Binder Substitutions Against an Epilithonimonas Aldolase

The binder covers a mostly helical surface of an aldolase from Epilithonimonas, possibly a single domain of the enzyme, where nonpolar side chains lie beside charged ones. All structures and binding effects here are computational predictions, with no experimental measurements behind them.

Target sequence: MNAKLVADEINYWSVLIYYNNKKNTVISSKTTVISESELSEKEKIIYNKLKDWRADKAREAQLPAYIIFHNTHLMSIARHKPCTLDDLENVNGIEKRKVEKFGIEILEVLENA

Starting minibinder, 92 residues: NMFLDLLKEILNFFEFIYDNEIESLSEKGLEKLLNATRQHILYFYDKYQEIKSSFSKKEKKIYKDLFSELVSVYFDILEFYKKRQRKRKANQ

The two are predicted to dock like this:
């Protein structure tokens, strides 16, 4: 399969997605495990640094921030302050694939907080 | 579950491109691939929010795993594109 043929197939899928999404409305889940008011002042500082990191990733990727991580996940990370990738995997609601992709960056944010 | 089957097929398609064809894509081809992948991410996220109340606990788990893999492959493609851009600029 050559690059030109593959690119043409991708264009077909782009048209399908555009058509299906023209009526798209954003519906966010309000289900949270932890509200921001439950965080200590130090935890809020960490949480805000994680939100800044997420905003940079979202801008880089041209994706909404909630696609990267939900606020509740970042609050849980700020509360538990994992020190290792294994600790991060144990934070409730964090998918293993996201730890594989972002875990080292998240730990760096936590160390520099 | 037709939604999860579709999500899996789309994920397999983008994973196949990344694993087998990405080296041969032009920068324009990569930009189109990124846009297509991004639009699918947005579509599946929004559609899941509409229909998730009908999903079992197992189906919600399957969705979360598949969707996180789709986002991961998108970032893999993005990293490849950025690396190629840096090499082109360094060779100017």
């Amino acid at each position: 399969m050559n690059a030109k043929l593959v690119a043409d197939e991708i264009n077909y899928w782009s048209v399908l997605i555009y058509y299906n999404n023209k009526k798209n409305t954003v519906i966010s889940s309000k289900t949270t495990v932890i509200s921001e008011s439950e965080l200590s002042e130090k935890e809020k500082i960490i949480y805000n640094k994680l939100k800044d990191w997420r905003a940079d990733k979202a801008r880089e990727a041209q994706l909404p921030a909630y696609i990267i991580f939900h606020n509740t996940h970042l609050m849980s990370i700020a509360r538990h302050k994992p020190c290792t990738l294994d600790d991060l995997e144990n934070v409730n609601g964090i998918e293993k694939r996201k730890v594989e992709k972002f875990g080292i960056e998240i730990l760096e944010v936590l160390e520099n907080a | 579950n037709m939604f999860l089957d579709l999500l899996k097929e789309i994920l397999n398609f983008f994973e196949f491109i990344y694993d087998n064809e990405i080296e041969s894509l032009s920068e324009k081809g990569l930009e189109k691939l990124l846009n297509a992948t991004r639009q699918h991410i947005l579509y599946f996220y929004d559609k899941y929010q509409e229909i998730k109340s009908s999903f079992s606990k197992k189906e919600k788990k399957i969705y979360k795993d598949l969707f996180s893999e789709l986002v991961s492959v998108y970032f893999d493609i993005l990293e490849f594109y950025k690396k190629r851009q840096r090499k082109r600029k360094a060779n100017q």

Each variant is made from the parent, the best design so far, and compared with it. Substitutions are always in the binder.

1. Problem: Is Lys61→His bad news for binding? Solution: No, the predicted news is neutral. Neither side chain at this helix 3 position holds a steady target contact. Elsewhere, binder Leu6 meets target Trp13 and binder Ala36 meets target Ile10, without evident benefit. The parent stays.

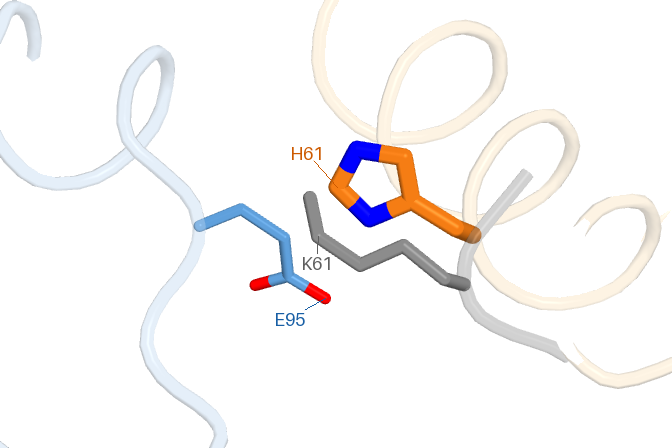
Lys61→His near target Glu95, with the old side chain gray, the new one orange and target residues blue, as in all close-ups. Here and below, any dashes link polar atoms that lie close in one sampled model; the description keeps to bonds found in a majority of the models.

2. Problem: What's the binding verdict on Val71→Leu? Solution: Favorable, with stronger binding predicted. Both residues, in helix 3, rest against target Ile67. The binder repositions, bringing its Leu42 to target Leu63 and its Phe75 to target Lys57. Leucine's longer reach may fill this nonpolar patch better. The variant becomes the parent.

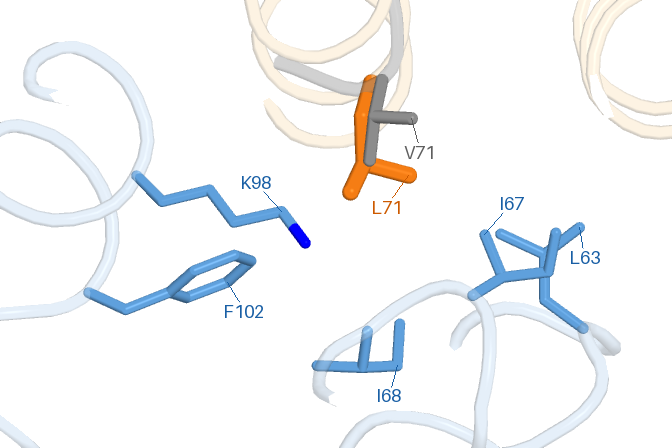
Val71→Leu with target Leu63, Ile67, Ile68, Lys98 and Phe102.

3. Problem: Can you say whether Leu71→Met raises binding? Solution: It doesn't; it lowers predicted binding sharply. Methionine keeps target Ile67 and adds Leu63, but the binder moves, and its Tyr45, Ser72 and Phe75 lose target His70, Arg97 and Lys57, respectively. Shape seems to matter here, with branched leucine fitting better than a long, flexible chain. Leu71 stays.

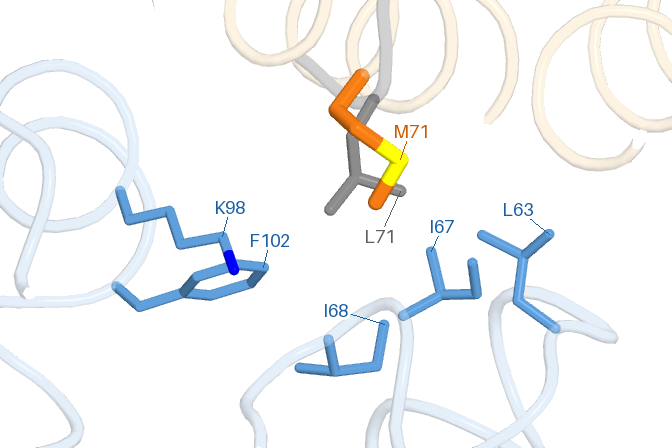
Leu71→Met with target Leu63, Ile67, Ile68, Lys98 and Phe102.

4. Problem: Would ordering Ile41→Val with Ser68→Ala give us a better binder? Solution: Yes, a better one is predicted. In helix 2, valine keeps target Leu63 but gives up Ile67. In helix 3, alanine touches target Glu95 as serine did. Binder Glu79 gains a salt bridge to target Lys101, while binder Tyr43 and Tyr45 lose target Asn21 and His70. Smaller side chains may seat the helices better, and alanine favors helix formation, but neither substitution can be credited alone. Both carry forward.

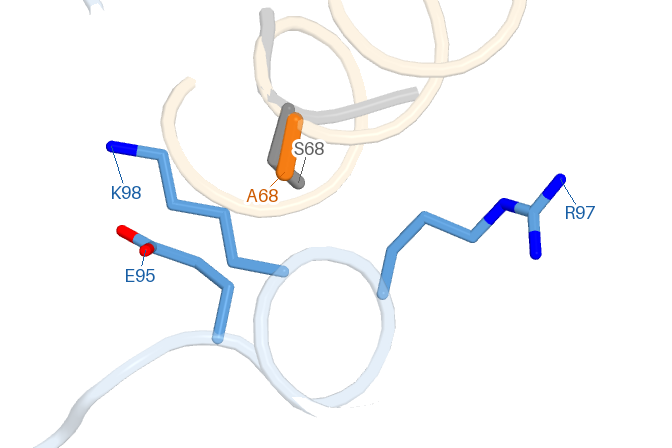
Ser68→Ala with target Glu95, Arg97 and Lys98.

5. Problem: Is Leu42→Asp expected to increase affinity? Solution: No; a large decrease is expected. The parent's leucine, in helix 2, lies against target Leu63 and Pro64. With aspartate, the binder cannot be placed reliably, so its contacts are unknown. Pressing a charge against nonpolar groups costs it water, a likely reason for the loss. Leu42 stays.

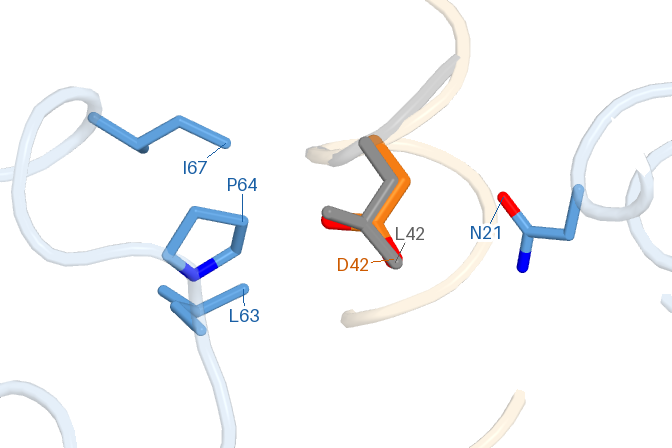
Leu42→Asp, overlaid on the parent's pose, with target Asn21, Leu63, Pro64 and Ile67.

6. Problem: Is the Glu79→Asp variant a stronger binder? Solution: No, it is predicted to bind about as well. The shorter acid in helix 3 keeps the salt bridge to target Lys101, and binder Asp76 gains one to target Arg97. Either acid's length appears sufficient, and the parent is retained.

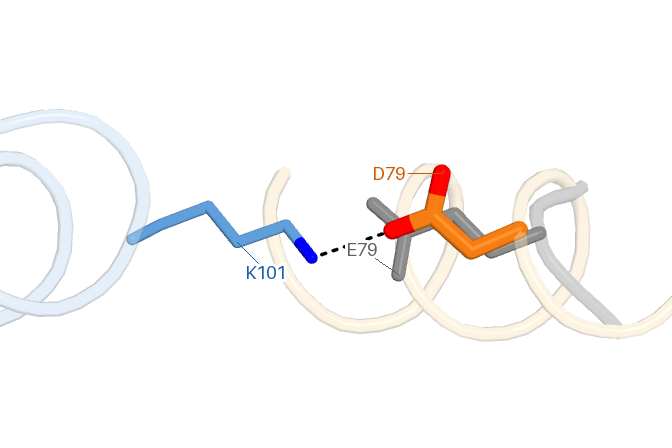
Glu79→Asp with target Lys101.

7. Problem: Are Leu11→Ala and Lys64→Arg bad news for binding? Solution: No, predicted binding holds level. The binder settles differently, and Ala11 in helix 1 touches target Val15, where leucine had no lasting partner. Arg64 in helix 3 preserves lysine's positive charge and its contact with target Glu95. Neither substitution is kept.

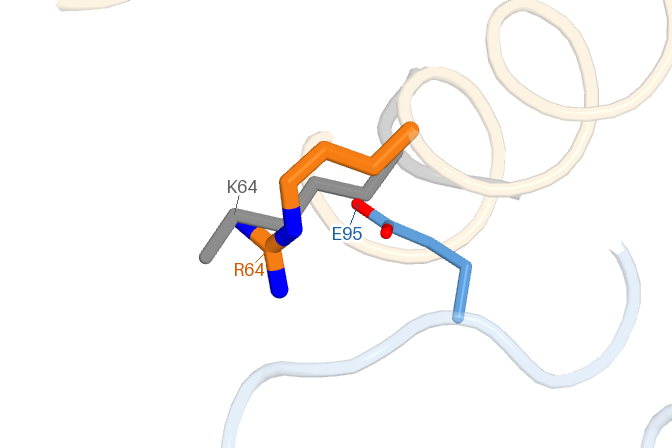
Lys64→Arg beside target Glu95, with the parent overlaid on the new pose.

8. Problem: What's the verdict on Phe75→Met with Lys82→Arg? Solution: Unfavorable, with weaker binding predicted. Both sit in helix 3. Phe75 lies among target Lys57, Ala61, Ile68, Lys101 and Phe102; methionine loses Lys57 and Ile68, although binder Leu71 picks up Ile68 as the complex rearranges. Arg82 preserves lysine's salt bridge to target Glu60. Losing the broad aromatic ring is the likelier cause, though the pairing prevents certainty. The parent stands.

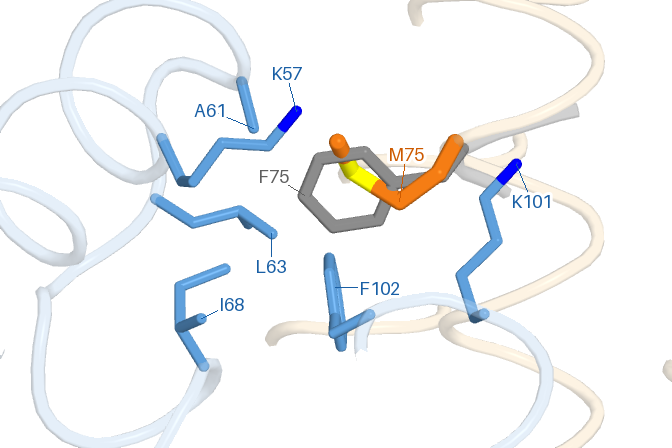
Phe75→Met with target Lys57, Ala61, Leu63, Ile68, Lys101 and Phe102.

9. Problem: Does Ser72→Val with Lys82→Arg raise binding? Solution: It does, in the prediction. Valine, in helix 3, gives up serine's hydrogen bond to target Arg97 but still lies against Arg97 and Lys101, whose long carbon stems may suit a nonpolar neighbor. Position 82 loses its bridge to target Glu60. Binder Ala68 gains target Lys98, binder Asp76 bridges to target Arg97, and binder Phe75 loses target Lys101. Valine is a plausible contributor but is not tested alone. Both substitutions enter the parent.

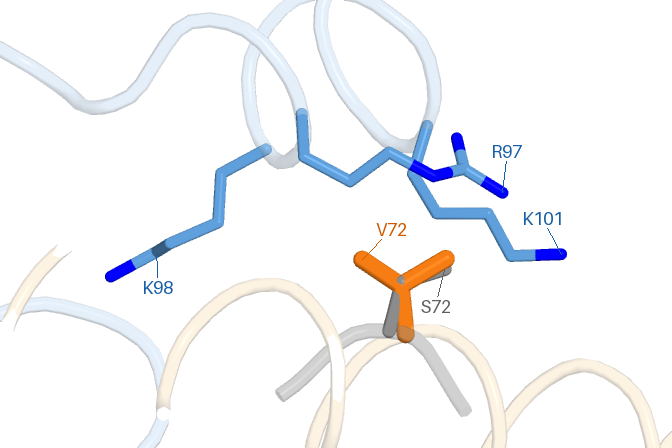
Ser72→Val with target Arg97, Lys98 and Lys101.

10. Problem: Would ordering Ser54→Gln give us a better binder? Solution: No, an equivalent one is predicted. Serine, in helix 2, has no regular target partner. With the binder repositioned, the longer glutamine only grazes target Lys23 and Asn24, probably too lightly to matter. Ser54 stays.

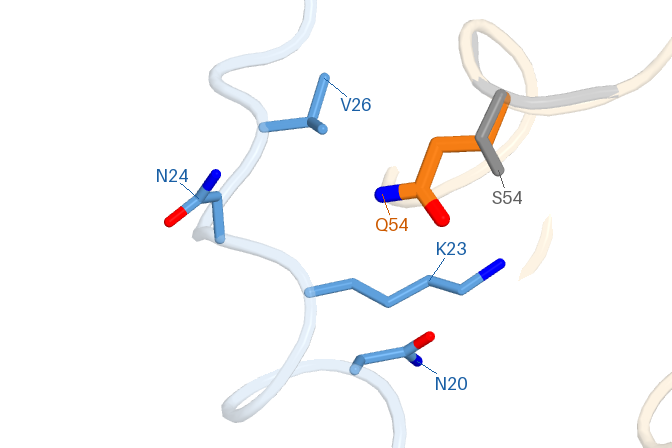
Ser54→Gln near target Asn20, Lys23, Asn24 and Val26, with the parent overlaid on the new pose.

11. Problem: Are Gly29→Ala and Lys47→Arg expected to increase affinity? Solution: No; no real change is expected. Neither original residue, both in helix 2, steadily engages the target. The binding geometry changes, yet alanine merely brushes target Ala3 and arginine finds no lasting partner. Neither carries forward.

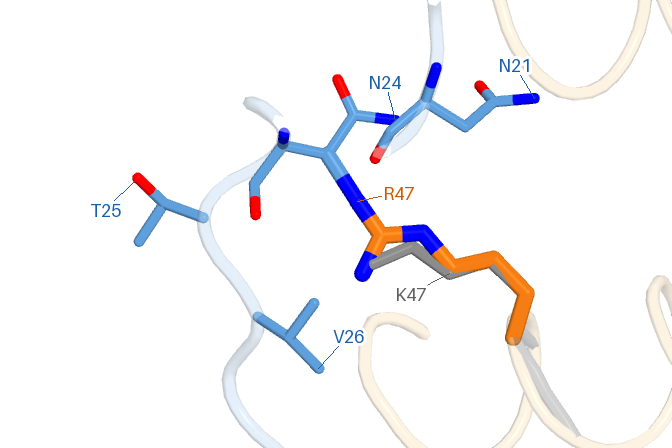
Lys47→Arg near target Asn21, Asn24, Thr25 and Val26, with the parent overlaid on the new pose.

12. Problem: Is the Glu69→Lys variant a stronger binder? Solution: No, its predicted binding is about the same. Reversing this helix 3 charge removes a salt bridge to target Arg97, though lysine still touches that residue as the binder adjusts. An exposed bridge may be worth little when water competes for both charges. Glu69 stays.

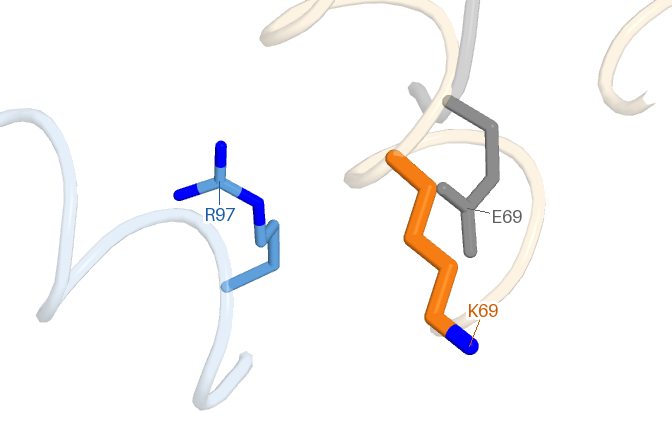
Glu69→Lys with target Arg97.

13. Problem: Are Glu21→Ile and Phe75→Tyr bad news for binding? Solution: No, the forecast is neutral. In an altered pose, position 21 in helix 1 loses target Met1. Tyrosine keeps target Lys57, Ala61 and Phe102, loses Ile68, and hydrogen-bonds to the Lys57 backbone. Retaining a ring may preserve the fit, although the substitutions could offset each other. The parent is unchanged.

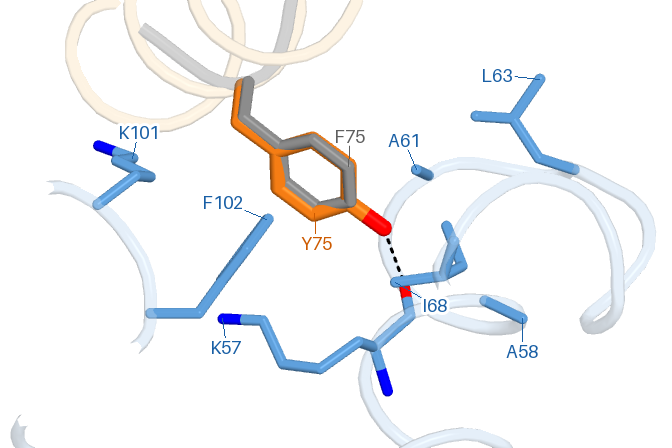
Phe75→Tyr with target Lys57, Ala58, Ala61, Leu63, Ile68, Lys101 and Phe102.

14. Problem: What's the verdict on Leu6→Glu with Phe55→Tyr? Solution: Indifferent, with no real change predicted. The binder moves, but neither position 6 in helix 1 nor position 55 in a loop holds the target before or after. That probably explains why added polarity is tolerated. Neither is adopted.

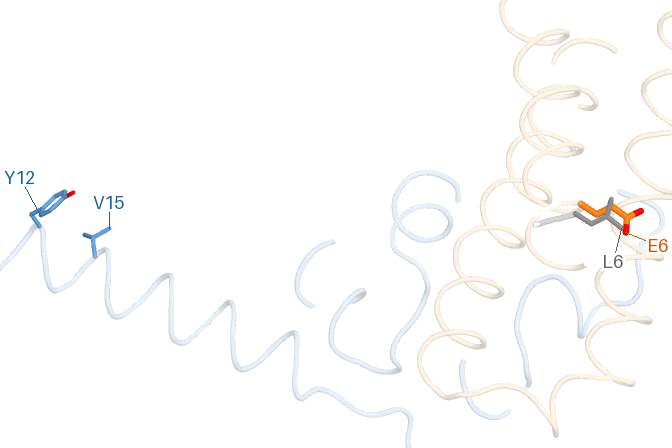
Leu6→Glu near target Tyr12 and Val15.

15. Problem: Does Glu69→Gly with Leu78→Ile raise binding? Solution: It doesn't; predicted binding is flat. In helix 3, glycine forfeits the bridge to target Arg97 and scarcely reaches it, while isoleucine keeps leucine's contact with target Ala61. The binder resettles, and its Leu71 gains target Ile68. Again the Glu69 bridge looks dispensable. The parent stays.

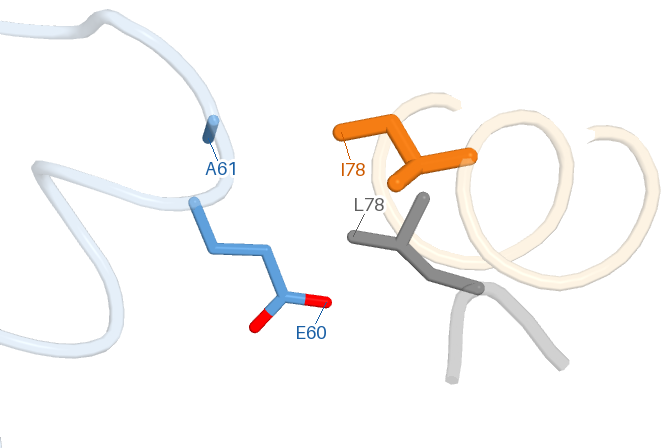
Leu78→Ile with target Glu60 and Ala61.

16. Problem: Would ordering Ala36→Phe give us a better binder? Solution: No, an equivalent one is predicted. Alanine, in helix 2, touches target Ile10, but the bulkier ring finds no stable contact. The binder reorients, and its Arg82 hydrogen-bonds to the backbone of target Glu60, perhaps compensating. Ala36 stays.

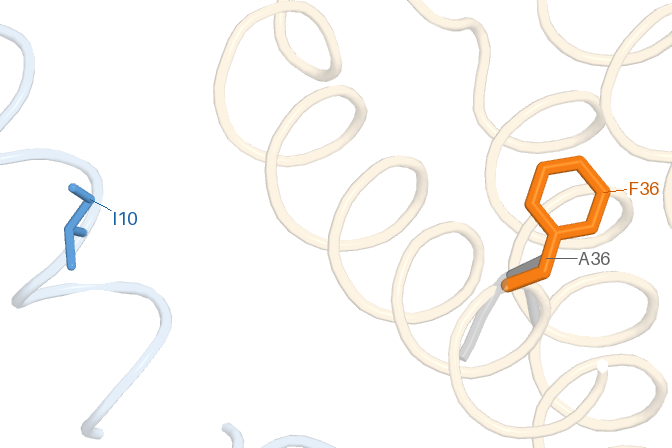
Ala36→Phe near target Ile10.

The best design overall is variant 9, carrying Ile41→Val, Ser68→Ala, Val71→Leu, Ser72→Val and Lys82→Arg. Its predicted binding is far better than the starting design's, and its interface is modelled with confidence.

Final sequence: NMFLDLLKEILNFFEFIYDNEIESLSEKGLEKLLNATRQHVLYFYDKYQEIKSSFSKKEKKIYKDLFAELLVVYFDILEFYRKRQRKRKANQ

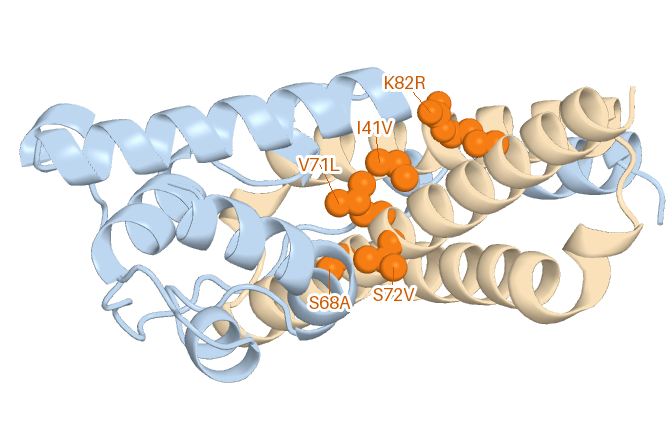
The whole final complex, with the target pale blue, the binder pale orange and side chains that differ from the start as orange spheres.

What does this target want? The predictions favor nonpolar coverage of its Ala61, Leu63, Pro64, Ile67, Ile68 and Phe102. On the binder, that means leucine at 42, an aromatic ring at 75, and support from Val41, Tyr45, Phe67 and Leu78. Binder Arg38 and Tyr74, never varied, hydrogen-bond to the backbones of target Gln62 and Ala61. Leucine is the best residue tried at binder position 71, although the final model shows no steady contact there to explain it.

Beside target Glu95, Arg97, Lys98 and Lys101, the favored design places compact Ala68 and Val72, each introduced with another substitution. Binder Asp76 and an acid at 79 complement the positive charges, while Glu69 appears replaceable. The predictions argue against aspartate at binder position 42, methionine at 71 and probably methionine at 75, and they show little reward for substitutions at the fringe of the interface.